Engineering a minibinder against a barstar family protein

The starting design was a 64-residue minibinder whose two helices lay against a mostly helical patch of its target, a barstar family protein from Gammaproteobacteria. None of the designs was made or assayed, and all structures and binding effects are computed.

Target sequence: MNIKTTVELDFSTIKEVDELYQTLAEKFGFPTGYGKNVDAIIDCLFGLRYPEEGMTKLSIDTNEKIIIQTKNISGAQQNLRDTLIFIVEFVNYKCAFKETPASILLLLGR

Starting binder sequence: HELTRAERFFSFFEEEVDEVEEDKLDEAAENLEQKVRKVSGGDEKEVDSIFKKVKEVVEKRRSQ

Co-folded model of the target and the binder:
């Protein structure tokens, strides 16, 4: 298992769902004008393994994964935590449906 | 009206079911149903509604 990189989300500065979306867009490099809704975020992250689709600047191949590492997540609002978990779970579910390995690992940090 | 989390899982299954091999179709449907139960948080009406739709989608696929 090869970890391409670790993307950090600091929930001391991310307080609302729109801020979560923006931070993901910046760190993964979503295209200008991506939809600021959970479905669009999932589609962009699913595109990690499909760089030809231009959904992210960050890409991985089939034997790579990305770690999303959280900081301060225990203090975040429940909706914010649930949204991140749902995003990761759905992306990995789509990977499994396509018979590919999970692309994202969620690591709970401090 | 925004989709619930369970409805989003079902919508993806419905869009992709034609790509599922016949011998894996029951497994794919069962996996979806398990996910729906977990994300619906005990909403029996939502679970029942989606399970009915899953059955209909699988039956339609098998009649092709």
């Amino acid at each position: 298992m090869n970890i391409k990189t670790t993307v950090e989300l600091d929930f001391s500065t991310i307080k609302e769902v729109d801020e979560l979306y923006q931070t993901l867009a910046e760190k993964f490099g979503f295209p200008t004008g991506y939809g600021k809704n959970v479905d669009a975020i999932i589609d962009c992250l699913f595109g990690l393994r499909y760089p030809e689709e231009g959904m992210t600047k960050l890409s991985i191949d089939t034997n790579e994964k990305i770690i999303i590492q959280t900081k301060n997540i225990s203090g975040a609002q429940q909706n914010l935590r649930d949204t991140l978990i749902f995003i990761v779970e759905f992306v990995n579910y789509k990977c499994a449906f396509k018979e590919t390995p999970a692309s994202i690992l969620l690591l709970l940090g401090r | 009206h925004e989709l619930t989390r369970a409805e989003r899982f079902f919508s993806f299954f419905e869009e992709e079911v034609d790509e599922v091999e016949e011998d894996k179709l029951d497994e794919a449907a069962e996996n979806l149903e398990q996910k729906v139960r977990k994300v619906s948080g005990g909403d029996e009406k939502e679970v029942d509604s989606i399970f009915k739709k899953v059955k209909e989608v699988v039956e339609k696929r098998r009649s092709q």

On the binder's first helix, Phe9, Phe12 and Phe13 covered an aromatic strip formed by the target's Phe86, Phe90, Tyr93 and Phe97. Salt bridges from both helices bordered this core. The starting design served as the first lead, and every substitution was made in the binder.

1. The first design had lysine in place of Glu21, a loop residue without lasting target contact. Predicted binding was essentially unchanged. Lys21 only grazed the target's Glu99, while the binder's Lys24 lost its salt bridge to that residue.

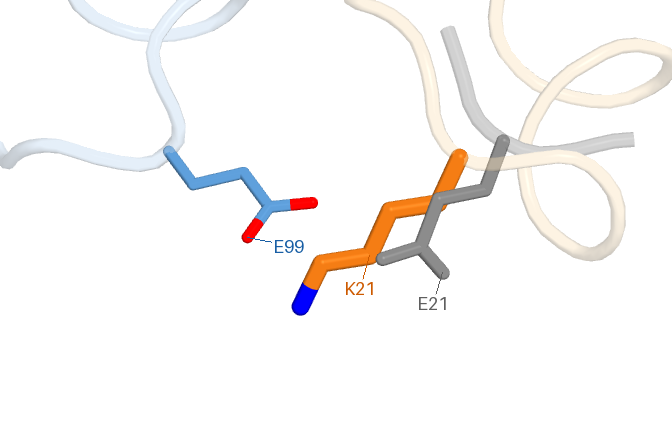
Lysine in place of Glu21 near target Glu99, with the old side chain gray, the new one orange and target residues blue. In every panel, a dashed line is a polar contact in that particular model; the text goes by what most predictions agree on, which may be fewer bonds.

2. Glutamate went in place of Val39, which brushed the target's Glu89 from the second helix. The modelled interaction held level, and the current lead stayed. Glu39 brought like charges together, perhaps offsetting new hydrogen bonds from the binder's Arg5 and added packing by its Lys35.

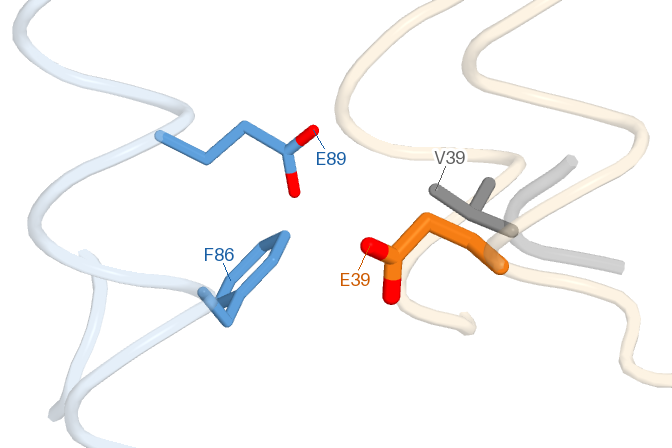
Glutamate in place of Val39, with target Phe86 and Glu89.

3. This design combined alanine in place of Phe13, which touched the target's Phe97, with glutamine in place of Lys35, which formed a salt bridge with the target's Glu89. The modelled interface deteriorated sharply. No reliable binding arrangement emerged, so the damage could not be traced to either substitution.

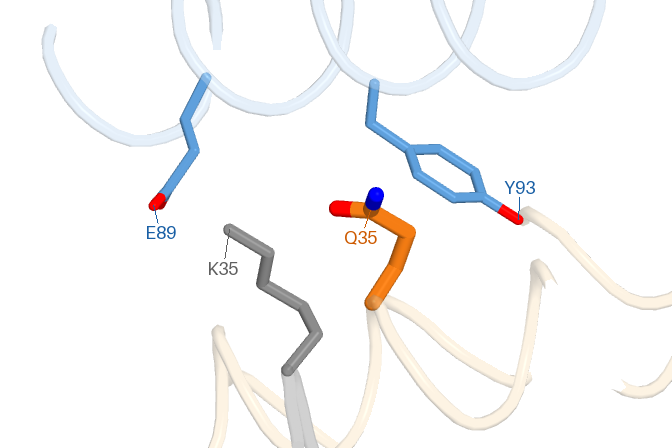
Glutamine in place of Lys35, with target Glu89 and Tyr93.

4. Arginine was put in place of both Phe9, which nestled against the target's Phe86, Phe90 and Tyr93, and Lys24, which paired with its Glu99. The pair was computed to be highly unfavorable, and the binder could not be placed with confidence. Burying a charge among aromatic rings was a plausible cause, though position 9 was not changed alone.

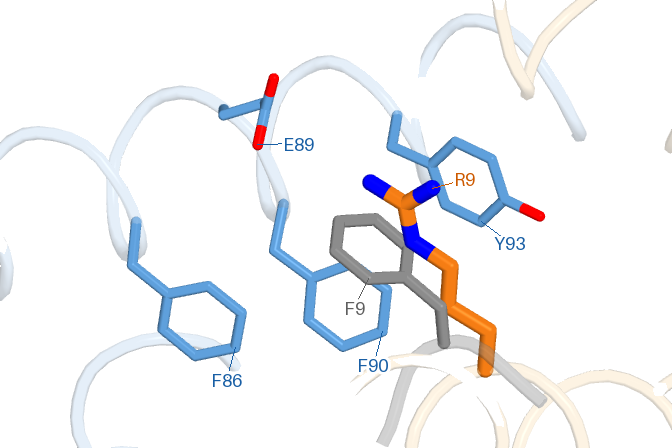
Arginine in place of Phe9, with target Phe86, Glu89, Phe90 and Tyr93.

5. Arginine in place of Lys24, the partner of target Glu99, now came with arginine in place of Lys38, which had no regular target contact. The modelled interface improved, and this design became the current lead. Arg24 kept the salt bridge and also lay against Glu99, whereas Arg38 found no steady partner. The broader charged group at position 24 may have helped, but the two effects were not separated.

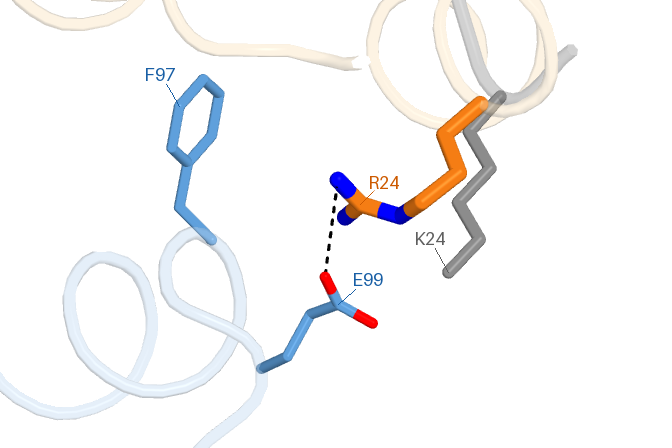
Arginine in place of Lys24, with target Phe97 and Glu99.

6. Lysine was tried in place of Arg5, which rested on the target's Asp82 and Phe86. Predicted binding hardly moved, and arginine stayed. Lys5 retained only Phe86, suggesting that the Asp82 contact mattered little here.

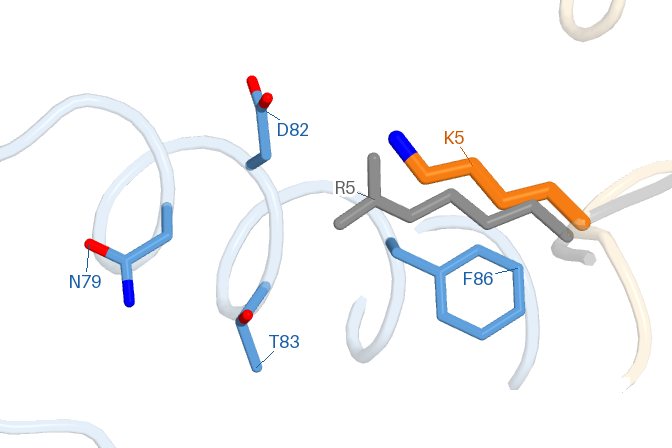
Lysine in place of Arg5, with target Asn79, Asp82, Thr83 and Phe86.

7. Tyrosine went in place of Glu16, which touched the target's Phe97 and formed a salt bridge with its Lys98. The modelled interaction got weaker. Tyr16 still reached Phe97, but its neutral ring apparently offered too little to repay the lost charge pair.

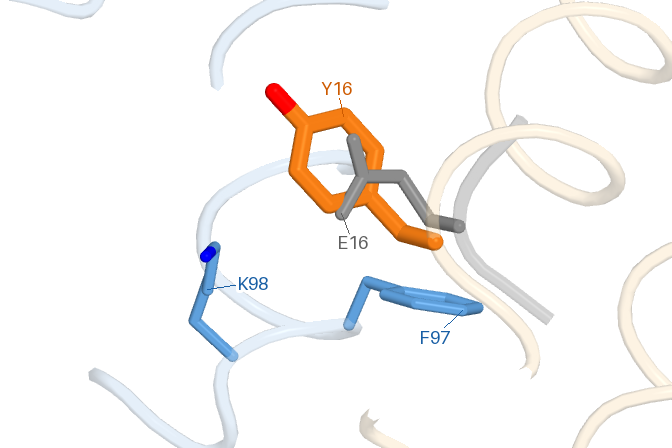
Tyrosine in place of Glu16, with target Phe97 and Lys98.

8. The next design had serine in place of His1, which made no stable target contact, and methionine in place of Ala28, which just reached the target's Phe97. Together they were predicted to boost binding greatly, and both entered the current lead. Ser1 remained unengaged, while Met28 settled against the target's Tyr93, Ala96 and Phe97, with a backbone hydrogen bond to Tyr93. Its long nonpolar side chain probably filled space that alanine had left empty. Elsewhere, binder Arg5 gained hydrogen bonds to target Asn79 and Thr83, as did binder Arg24 to the Ala96 backbone, although the binder's Arg8 lost some packing and its Glu16 lost the salt bridge.

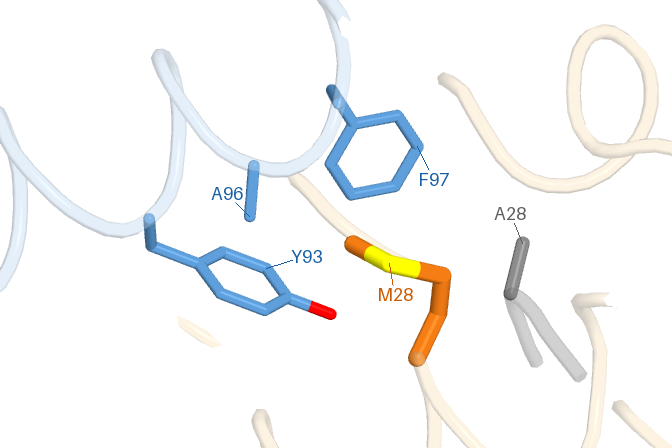
Methionine in place of Ala28, with target Tyr93, Ala96 and Phe97.

9. Aspartate in place of Arg5 came with threonine in place of Arg24. The first arginine had engaged the target's Asn79, Asp82, Thr83 and Phe86, the second its Ala96 and Glu99. The modelled interaction got much weaker. Asp5 kept only Phe86, and Thr24 had no lasting contact. Both were probably too short to preserve the polar links, and aspartate may also have been repelled by Asp82.

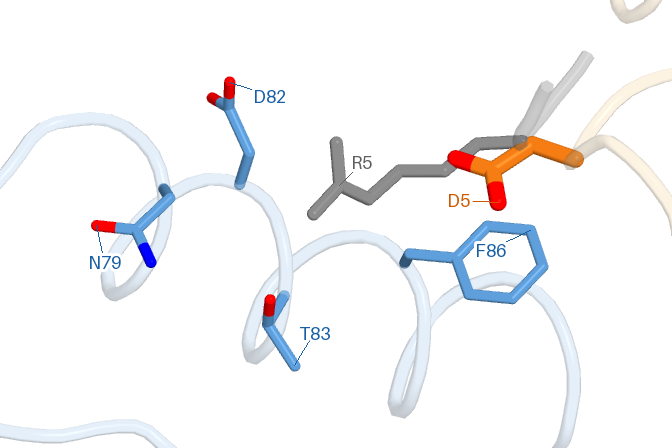
Aspartate in place of Arg5, with target Asn79, Asp82, Thr83 and Phe86.

10. Isoleucine went in place of Arg5, with those same partners, and alanine in place of Met28, which covered the target's Tyr93, Ala96 and Phe97. This was predicted to diminish binding severely. Ile5 touched Phe86 but could not supply arginine's hydrogen bonds, and Ala28 fell out of steady contact. Either loss could have contributed.

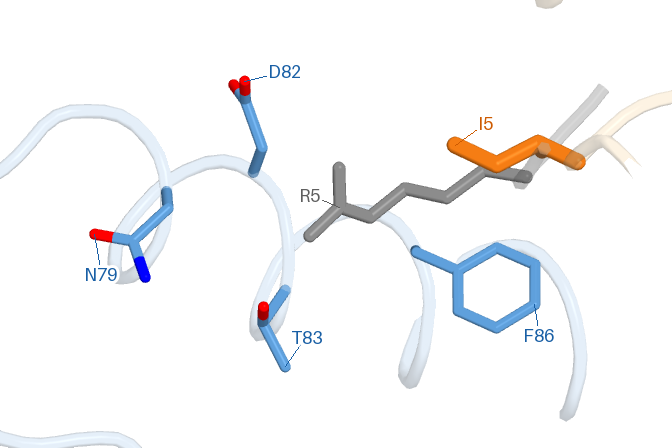
Isoleucine in place of Arg5, with target Asn79, Asp82, Thr83 and Phe86.

11. Leucine was put in place of Lys35, which lay against the target's Glu89 and Tyr93 and formed a salt bridge with the former. The substitution was computed to be favorable and joined the current lead. Leu35 touched both residues without the bridge, while binder Arg8 and Phe13 gained packing against target Val38 and Phe97, respectively. A nonpolar neighbor for Tyr93 seemed worth more than the charge pair.

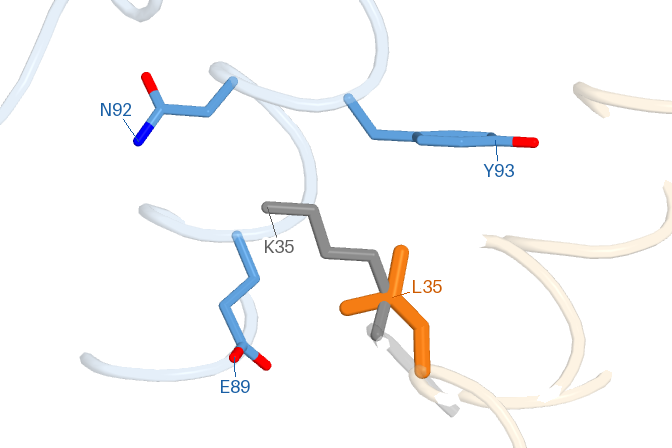
Leucine in place of Lys35, with target Glu89, Asn92 and Tyr93.

12. Lysine went in place of Arg8, which touched the target's Val38 and Phe86 and paired with its Asp39. The computed effect was about neutral, so arginine remained. Lys8 lost Val38 but kept Phe86 and the salt bridge, suggesting that either positive side chain could serve.

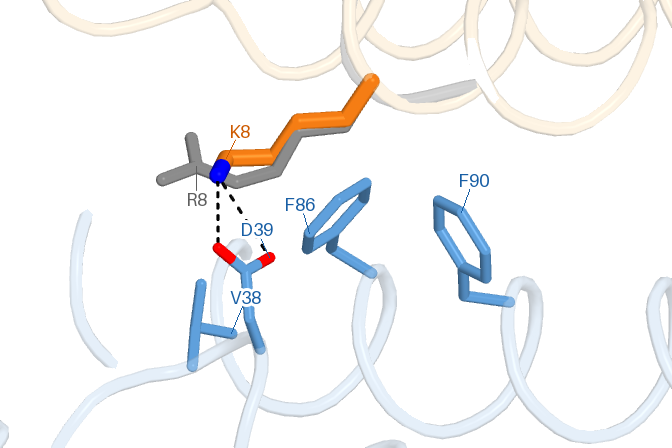
Lysine in place of Arg8, with target Val38, Asp39, Phe86 and Phe90.

13. This design carried tyrosine in place of Phe12, which sat among the target's Phe90, Tyr93, Lys94 and Phe97. The modelled interface was no better or worse, and phenylalanine stayed. Tyr12 had the same neighbors, its hydroxyl apparently tolerated without adding anything.

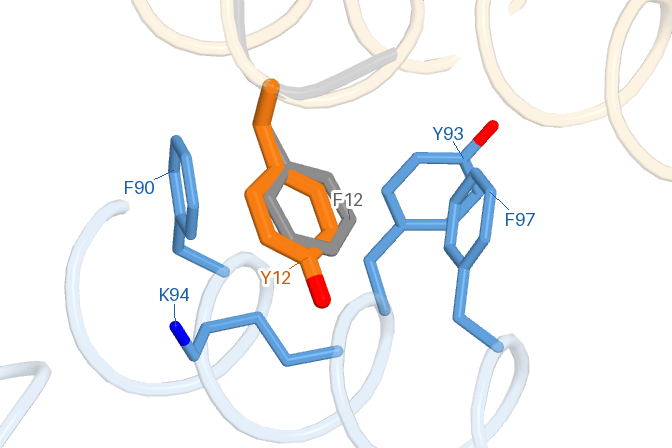
Tyrosine in place of Phe12, with target Phe90, Tyr93, Lys94 and Phe97.

14. Leucine was tried in place of Val20, a loop residue resting on the target's Phe97. The modelled interaction got stronger, making this the current lead. Leu20 kept that contact, and the binder's Arg24 gained a hydrogen bond to the Phe97 backbone. Leucine's extra reach may have allowed a closer fit around the ring.

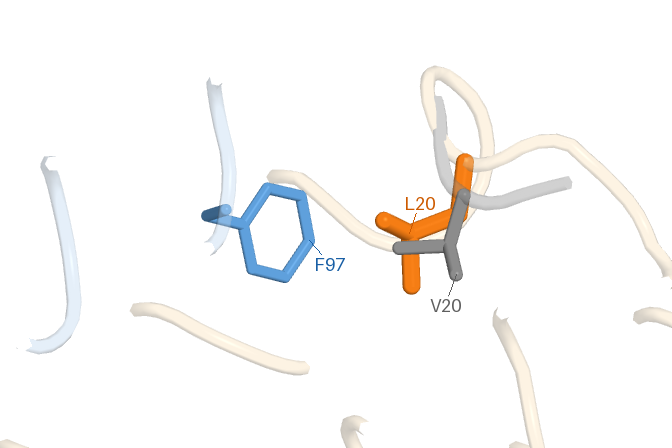
Leucine in place of Val20, with target Phe97.

15. Aspartate in place of Glu14, which had no steady target partner, accompanied lysine in place of Glu21, now near the like charge of target Glu99. Predicted binding stayed about the same, and neither was kept. Asp14 remained unengaged, while Lys21 formed a salt bridge with Glu99. The contacts did not explain the lack of gain.

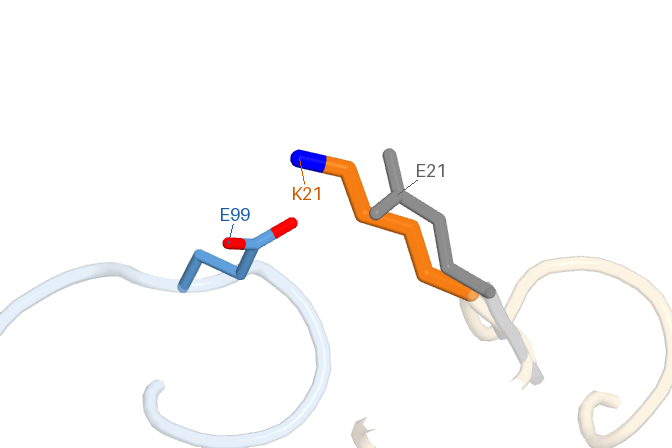
Lysine in place of Glu21, with target Glu99.

16. Methionine went in place of Phe13, which by now only skimmed the target's Tyr93 and Phe97, and phenylalanine in place of Leu35, which touched its Glu89 and Tyr93. The modelled interface deteriorated greatly. Yet Met13 lay against Phe97 and Phe35 kept leucine's partners, leaving the loss unexplained by contacts.

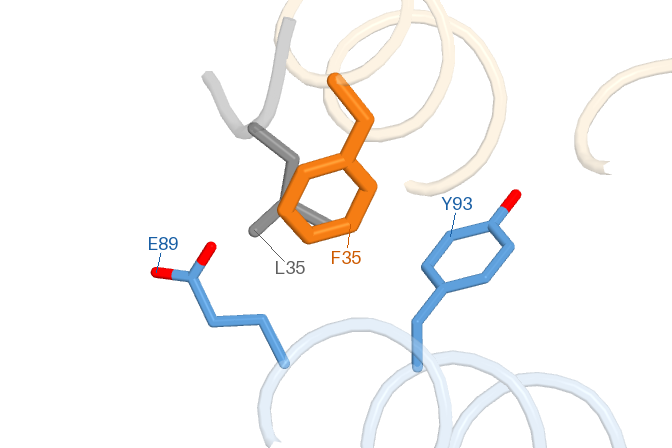
Phenylalanine in place of Leu35, with target Glu89 and Tyr93.

Design 14 was the best overall, with a confidently modelled interface and far stronger predicted binding than the start. It carried Ser1, Leu20, Arg24, Met28, Leu35 and Arg38, the last of which now formed a salt bridge with the target's Glu89.

Final binder sequence: SELTRAERFFSFFEEEVDELEEDRLDEMAENLEQLVRRVSGGDEKEVDSIFKKVKEVVEKRRSQ

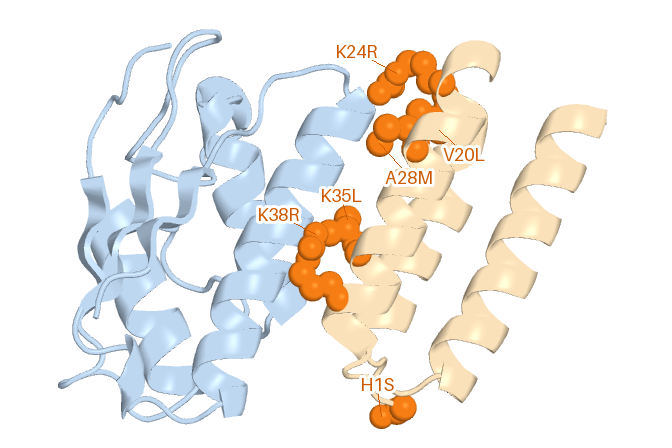
The final complex, with the target pale blue, the binder pale orange and side chains that differ from the start as orange spheres.

The predictions favor a binder that covers the target's aromatic strip with phenylalanine at position 9, phenylalanine or tyrosine at 12, methionine at 28 and leucine at 20 and 35. Around this core they favor long, positive side chains: at 5 for the target's Asn79, Asp82 and Thr83, at 8 for its Asp39, and at 24 for its Glu99 and the nearby backbone. An extra salt bridge from binder position 21 brought no predicted gain. They disfavor tyrosine at 16 and, on the evidence of paired substitutions only, arginine at 9, short side chains at 5, 24 or 28, and replacing Phe13 while putting glutamine or phenylalanine at 35.